# A nanobody interface with a DUF806 family protein

The target was a DUF806 family protein from Lactobacillaceae: MNAVQAAQKILIDAQLEIDHVYINIIPKNVQDDSEFTDVLVTDVVESYGNYGSDKSTTLDETIALNIFYGLNTDTNAELLEDAIVSIFEQRGWSCIYSTGYTIDPDTNQLTKIMHFKRTKERG

The starting nanobody (VHH) was: QVQLVESGGGLVQAGGSLRLSCAASGFTGVIINMRWYRQAPGKEREWVAAIYVGSGSTYYADSVKGRFTISRDNAKNTVYLQMNSLKPEDTAVYYCNVNERLSDTDYRLYWGQGTQVTVSA

Computed backbone of the complex, before any changes:
């Protein structure tokens, strides 16, 4: 399971107050539905590490969660974000970067970006 | 086959109460949340309330907060909207909406046929 698929499954299995979890792109038929709290998971970077004898033994994977908060909802963004950090940490991912809140120009939704990193062994 | 059936609408005087029901059946995936929307004549449909199935958390549009209560009967897969202190501005067709996840990559939204609520001055 690649990094974005693994991250998506973590979010889905946790049954958080998230309406939809997409990978790579939000489908056009839902892009303007600003009433939903959605998460878009994307790849950020992969890097190989822990070299011995000129061969890497680990792969560092970083993904981004683009969170779009539904308009006119009472969703407590800080509580949701804390829960997301907790469930990712339980599965070996660390939050290494988090933006402040911004407004999505297409939907006027409050948005936030969080980066999570994991290290996996190369077989 | 997925079916959503709203009921409980009608005519009521301002200050009165109504309770809407939406009976949901035929789902094969995971129901993420259930919502109420409304549409008044000549206006766009607007969101009213939501309940998340997993957490039980509820959310409301500002225009109905404190007057309306959404709830769910898990055993019957039915969502309710208790509407108190009704105002003429609440007059609309009320629609039930269900957000279903069929698989990790497949979501479906379902809409009922609506139930008319009319609030007289």

## The site

The site centered on the target's acidic Glu17–Asp19 loop and the strand that follows it, His20 to Ile23. Around these lay a helix bearing Gln8 and Ile12, a loop bearing Glu35 and Phe36, and the Leu71–Asn76 loop. The binder met this surface with all three CDRs and part of its framework. Residues are numbered sequentially along each chain, not by an antibody scheme.

All structures and outcomes here were computed, and none was measured. Each trial was built on the best design so far and compared with it.

## Around the target's Asp19 and His20

Trial 1 put glycine in place of Asn99 and leucine in place of Tyr107, both in CDR3, and was predicted to weaken binding greatly. Asn99 had hydrogen-bonded to the target's His20 and Asp19 backbone. Tyr107 had rested against the target's His20 and Tyr22 while bonding to its Val21 backbone. Neither replacement has a polar side chain, and the variant could not be placed reliably.

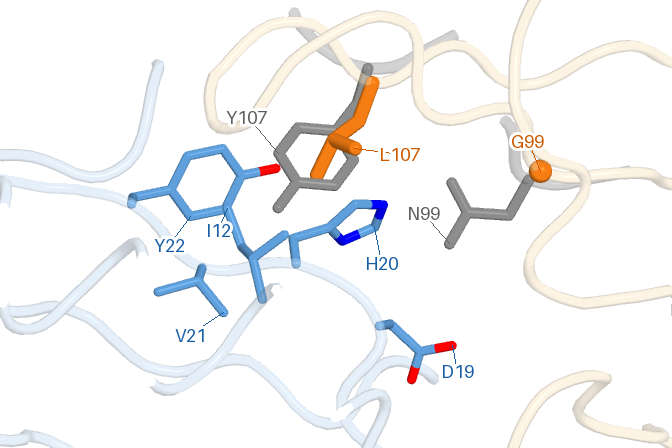
Leucine at 107 and glycine at 99, overlaid on the earlier pose near target Asp19 to Tyr22, with old side chains gray, new ones orange and target residues blue. In every panel, a dashed line is a polar contact in that particular model; the text follows the consensus of the predictions, so the two can differ.

Tyrosine in place of Arg35 in CDR1, the sole mutation of trial 2, was expected to hurt badly. The arginine had formed a salt bridge with the target's Asp19 and lain against its Phe36. No dependable pose remained, which suggests that an aromatic ring could not substitute for a long, positive side chain here.

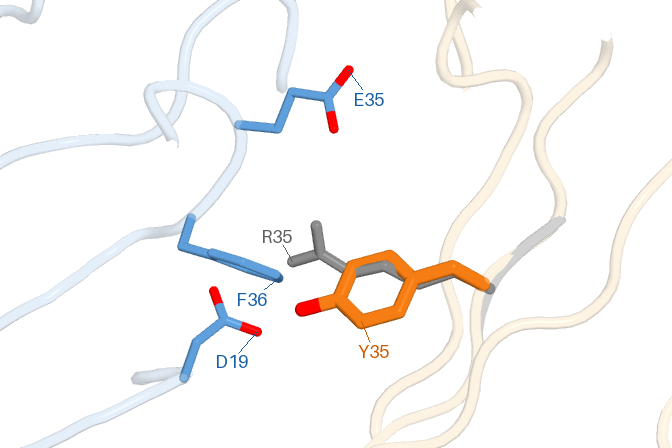
Tyrosine at 35, overlaid on the earlier pose beside target Asp19, Glu35 and Phe36.

In trial 3, tryptophan in place of Arg35 and asparagine in place of CDR2's Tyr52 gave what was expected to be a far weaker binder. Tyr52 had covered the target's Glu17 and Asp19 and hydrogen-bonded to the latter. The binding mode became uncertain, plausibly because Asp19 lost both that ring and its charged partner.

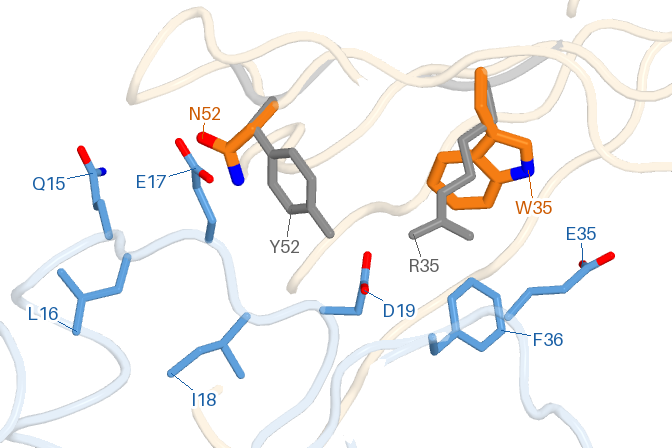
Tryptophan at 35 and asparagine at 52, overlaid on the earlier pose near target Glu17, Asp19 and Phe36.

## CDR2, CDR3 and the target strand

Trial 4 combined serine in place of Tyr59 with leucine in place of Tyr107, and predicted binding weakened sharply. In CDR2, Tyr59 had hydrogen-bonded to the target's Glu17 and leaned on both it and Asp74. Serine is probably too short to span that gap, but with two rings removed and no trustworthy pose, the loss could not be apportioned.

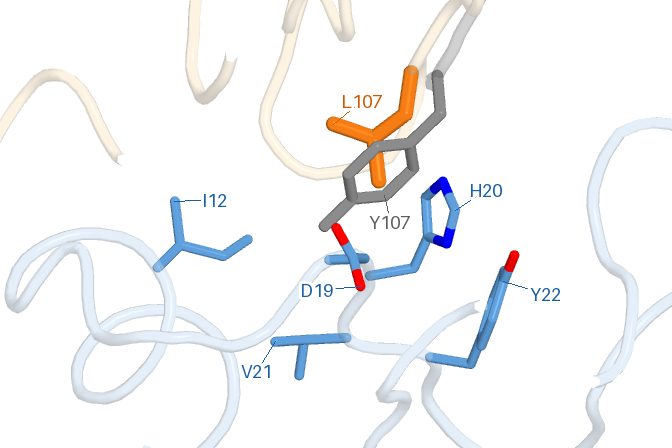
Leucine at 107 beside target His20, Val21 and Tyr22.

Aspartate in place of Asn99 and glutamate in place of Tyr107, in trial 5, were expected to hurt severely. The prediction did not settle on a pose. Neutral partners of the target's Asp19–Tyr22 stretch had become acids, which Asp19 may have repelled.

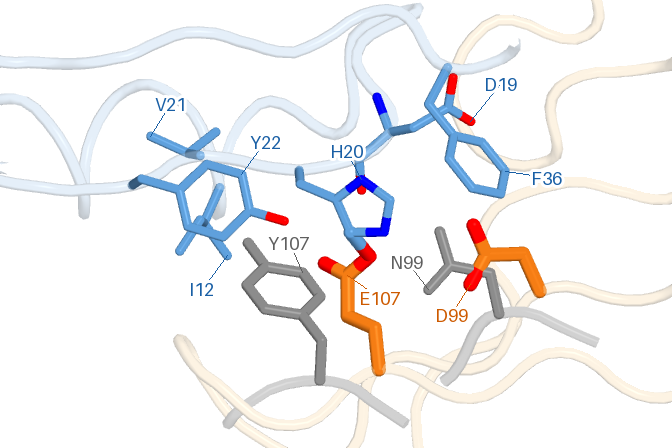
Glutamate at 107 and aspartate at 99 near target Asp19, His20 and Tyr22.

Trial 6 introduced aspartate in place of Tyr52, arginine in place of Ser55 and isoleucine in place of Tyr107. This variant was expected to be a much weaker binder, and its placement was unresolved. Ser55 in CDR2 had hydrogen-bonded to the target's Glu17. Arginine might seem a good match for that acid, but it arrived with a negative charge at 52 and the loss of both rings.

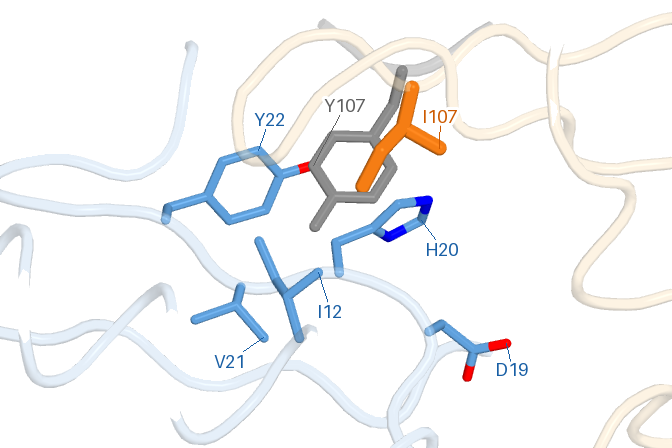
Isoleucine at 107, overlaid on the earlier pose along target Asp19 to Tyr22.

## CDR1 and the flanks of the acidic loop

With leucine in place of Ile32 and glycine in place of Asn33, trial 7 was predicted to weaken binding substantially. In CDR1, Ile32 had only grazed the target's Ile18 and Asp19, while Asn33 had hydrogen-bonded to Asp19. No convincing complex emerged. Glycine's flexibility or leucine's different branching may have unsettled the loop, but the contacts alone did not explain so large an effect.

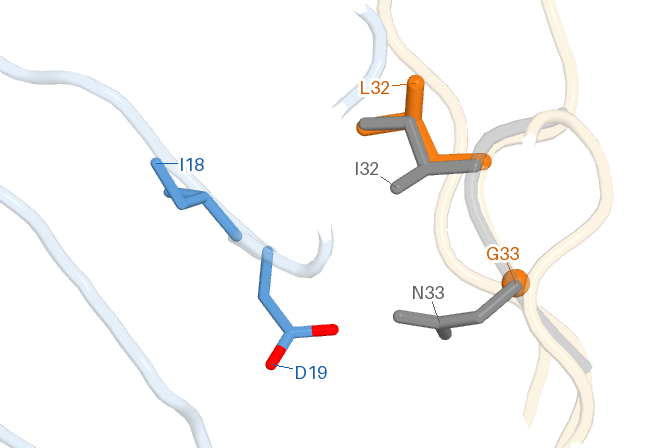
Leucine at 32 and glycine at 33 beside target Ile18 and Asp19.

With threonine in place of Ser55 and histidine in place of Leu109, trial 8 was predicted to strengthen binding greatly. Thr55 kept the hydrogen bond to the target's Glu17 and, having an extra methyl group, also nestled against it. In CDR3, His109 retained leucine's contact with the target's Phe36 and added a hydrogen bond to its His20, which the binder's Asn99 released. Each new side chain combined polar bonding with close packing, a likely source of the gain, though neither was tested alone. Both were carried forward.

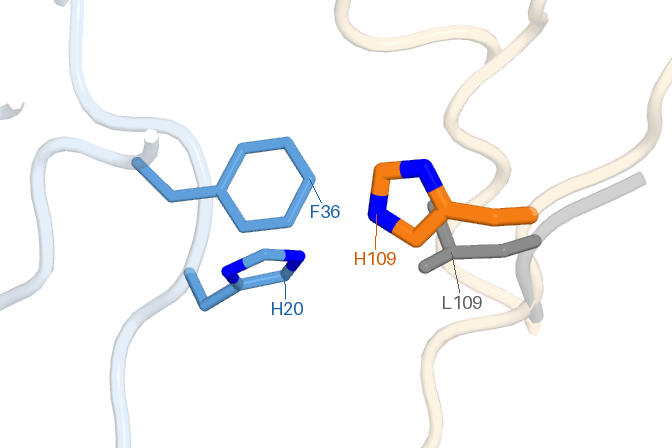
Histidine at 109 with target His20 and Phe36.

Trial 9 placed glycine in place of Arg35, arginine in place of Asp104 and histidine in place of Tyr107, and was expected to do great harm. In the best design so far, CDR3's Asp104 formed a salt bridge with the target's Lys9, touched its Ile12 and bonded through the backbone to its Gln8. The variant had no reliable pose. It reversed the charge facing Lys9, but losing Arg35 might have been enough, given trial 2.

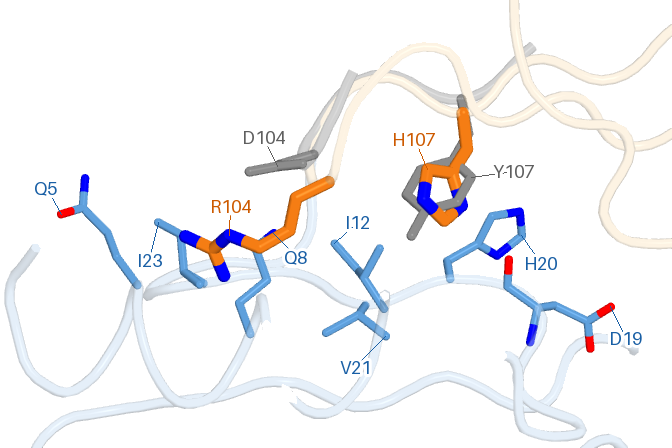
Arginine at 104 and histidine at 107, overlaid on the earlier pose near target Gln8, Ile12 and His20.

Serine in place of Tyr52, arginine in place of Thr55 and glutamate in place of His109 made trial 10 a far weaker binder in the prediction. The nanobody adopted a different pose. Ser52 still bonded to the target's Asp19 and touched its Phe36, but no longer covered Glu17. Arg55 lay along the target's Glu17 and bonded to its Leu16 backbone, while Glu109 left the target's His20 and Phe36 for Gln31. The new contacts apparently did not compensate for the old arrangement.

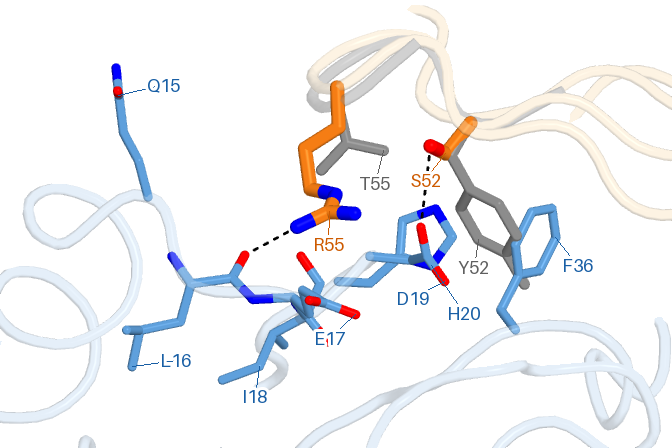
Serine at 52 and arginine at 55 near target Leu16, Glu17 and Asp19, with the old binder overlaid on the new pose.

## The CDR3 tip and the target helix

Trial 11 tested threonine in place of Tyr59, arginine in place of Thr105 and phenylalanine in place of Tyr107, with a large predicted weakening of binding. Phe107 stayed against the target's His20 but, lacking a hydroxyl, lost the bond to its Val21 backbone. Thr59 hardly reached the target's Glu17, and the binder's Thr55 and Ser57 also lost their bonds to it. Added packing, including Arg105 against the target's Ile23, seemingly could not repay these polar losses.

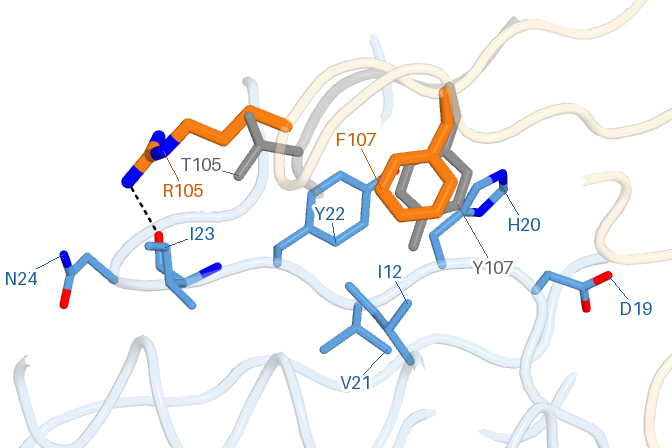
Phenylalanine at 107 and arginine at 105 along target His20 to Ile23.

Alanine in place of Asn33 and glutamate in place of Asp104, in trial 12, were expected to make little difference. Ala33 gave up the hydrogen bond to the target's Asp19. Glu104 maintained the contacts with the target's Gln8 and Ile12 but lost the salt bridge to its Lys9, and the binder's Tyr107 slipped off the target's Tyr22. These interactions therefore appeared dispensable, at least in this combination. The mutations were not kept.

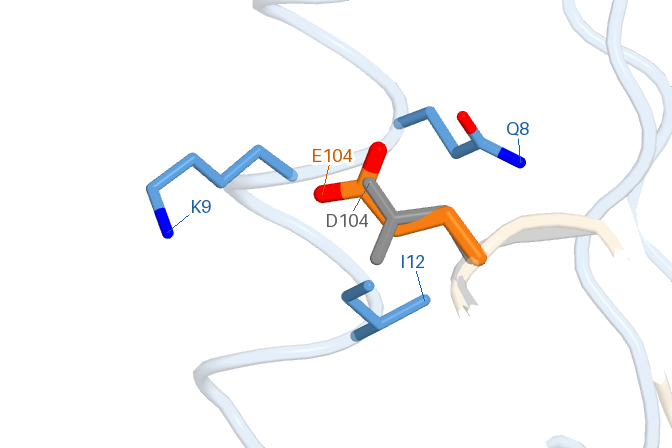
Glutamate at 104 beside target Gln8, Lys9 and Ile12.

Trial 13 used aspartate in place of Gly54, serine in place of Thr105 and proline in place of Tyr107. The result was expected to be a much weaker binder and could not be positioned with confidence. Gly54 had merely brushed the target's Gln15, as Thr105 had its Gln8 and Ile23. Proline was the likeliest cause, since it removes the tyrosine's contacts and constrains the backbone, although another acid near the target's Glu17 may have contributed.

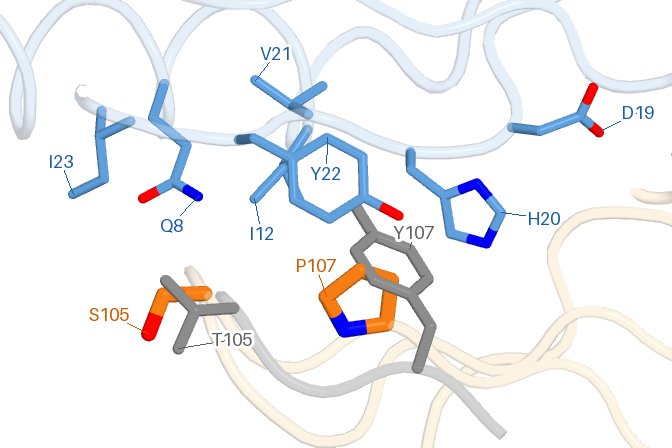
Proline at 107 and serine at 105 near target Gln8 and His20 to Ile23.

## CDR1 and CDR2 at the target's Glu17 and Asp19

Glycine in place of Ser57, alone in trial 14, was predicted to strengthen binding. This CDR2 position gave up its hydrogen bond to the target's Glu17. The binder's Tyr59 shifted from the target's Asp74 and Thr75 to its Thr73 and gained a hydrogen bond to its Asn76, while framework Lys65 lost a salt bridge to target Asp74. Extra room or flexibility may have let the tyrosine seat better. Gly57 was retained.

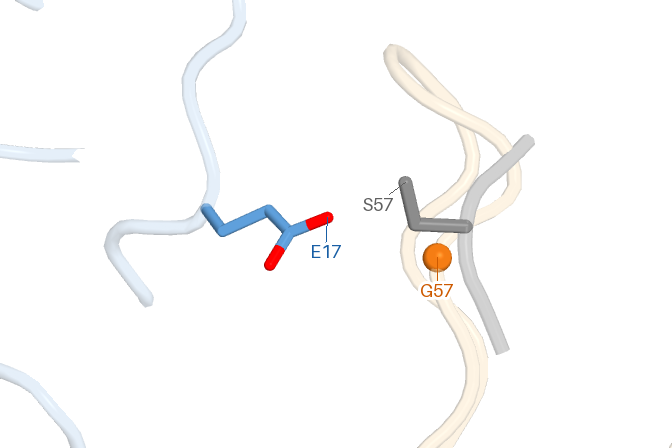
Glycine at 57 beside target Glu17.

In trial 15, asparagine in place of Arg35 and aspartate in place of Tyr52 were expected to hurt greatly. Arg35 had by then added a bond to the target's Glu35 backbone to its Asp19 and Phe36 contacts. No clear pose survived, probably because the target's Asp19 lost its countercharge and faced an acid instead of a ring.

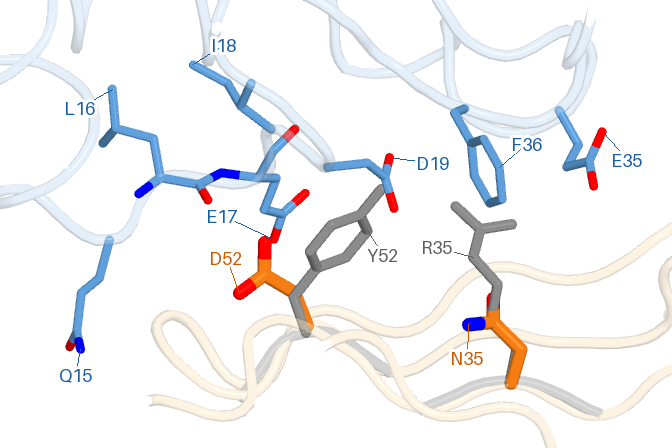
Aspartate at 52 and asparagine at 35, overlaid on the earlier pose near target Glu17, Asp19, Glu35 and Phe36.

Trial 16 brought valine in place of Ile31, valine in place of Ile32 and serine in place of Asn33, and was expected to help. Position 31 had no lasting target contact before or after. Val32 settled against the target's Asp19, Ser33 preserved the hydrogen bond to it, and framework Trp47 gained contact with the target's Glu35. Smaller side chains may have allowed a closer fit, though no single mutation could be credited. All three were kept.

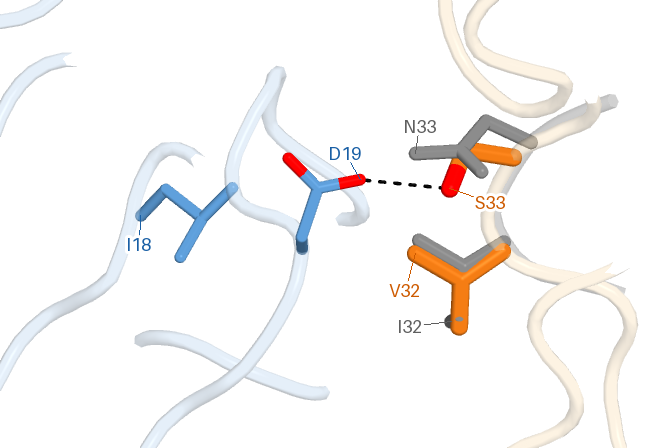
Valine at 32 and serine at 33 beside target Ile18 and Asp19.

## What the predictions favor

The best design overall came from trial 16: QVQLVESGGGLVQAGGSLRLSCAASGFTGVVVSMRWYRQAPGKEREWVAAIYVGTGGTYYADSVKGRFTISRDNAKNTVYLQMNSLKPEDTAVYYCNVNERLSDTDYRHYWGQGTQVTVSA

It carried Val31, Val32, Ser33, Thr55, Gly57 and His109. It was expected to be a far stronger binder than the start, with a confidently modelled interface.

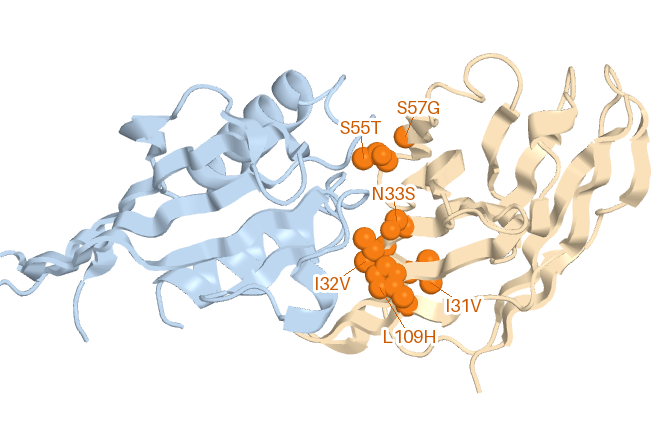
The whole final complex, with the target pale blue, the binder pale orange and side chains that differ from the start as orange spheres.

The predictions favored surrounding the target's Glu17 and Asp19 with hydrogen-bond donors that also pack closely. Binder Arg35 had the clearest support, supplying positive charge to Asp19 and length to reach the target's Phe36. Tyrosines at binder positions 52 and 59 covered the acidic loop, while Tyr107 bonded to the neighboring strand. Every variant lacking one of these rings fared far worse, although each carried other mutations too.

Around that core, the predictions favored compact binder residues at 31 to 33, threonine at 55, glycine at 57, neutral Asn99 against the target's Asp19 backbone, and His109 bridging its His20 and Phe36. The binder's framework Tyr37 and Trp47 met the target's Glu35 but were never varied.

The changes to avoid were replacing Arg35, stripping the tyrosines of ring or hydroxyl, and adding acids near the target's Glu17 and Asp19. Simply adding positive charge did not rescue any variant, and hydrogen bonds from binder positions 33 and 57 could be given up without a predicted cost.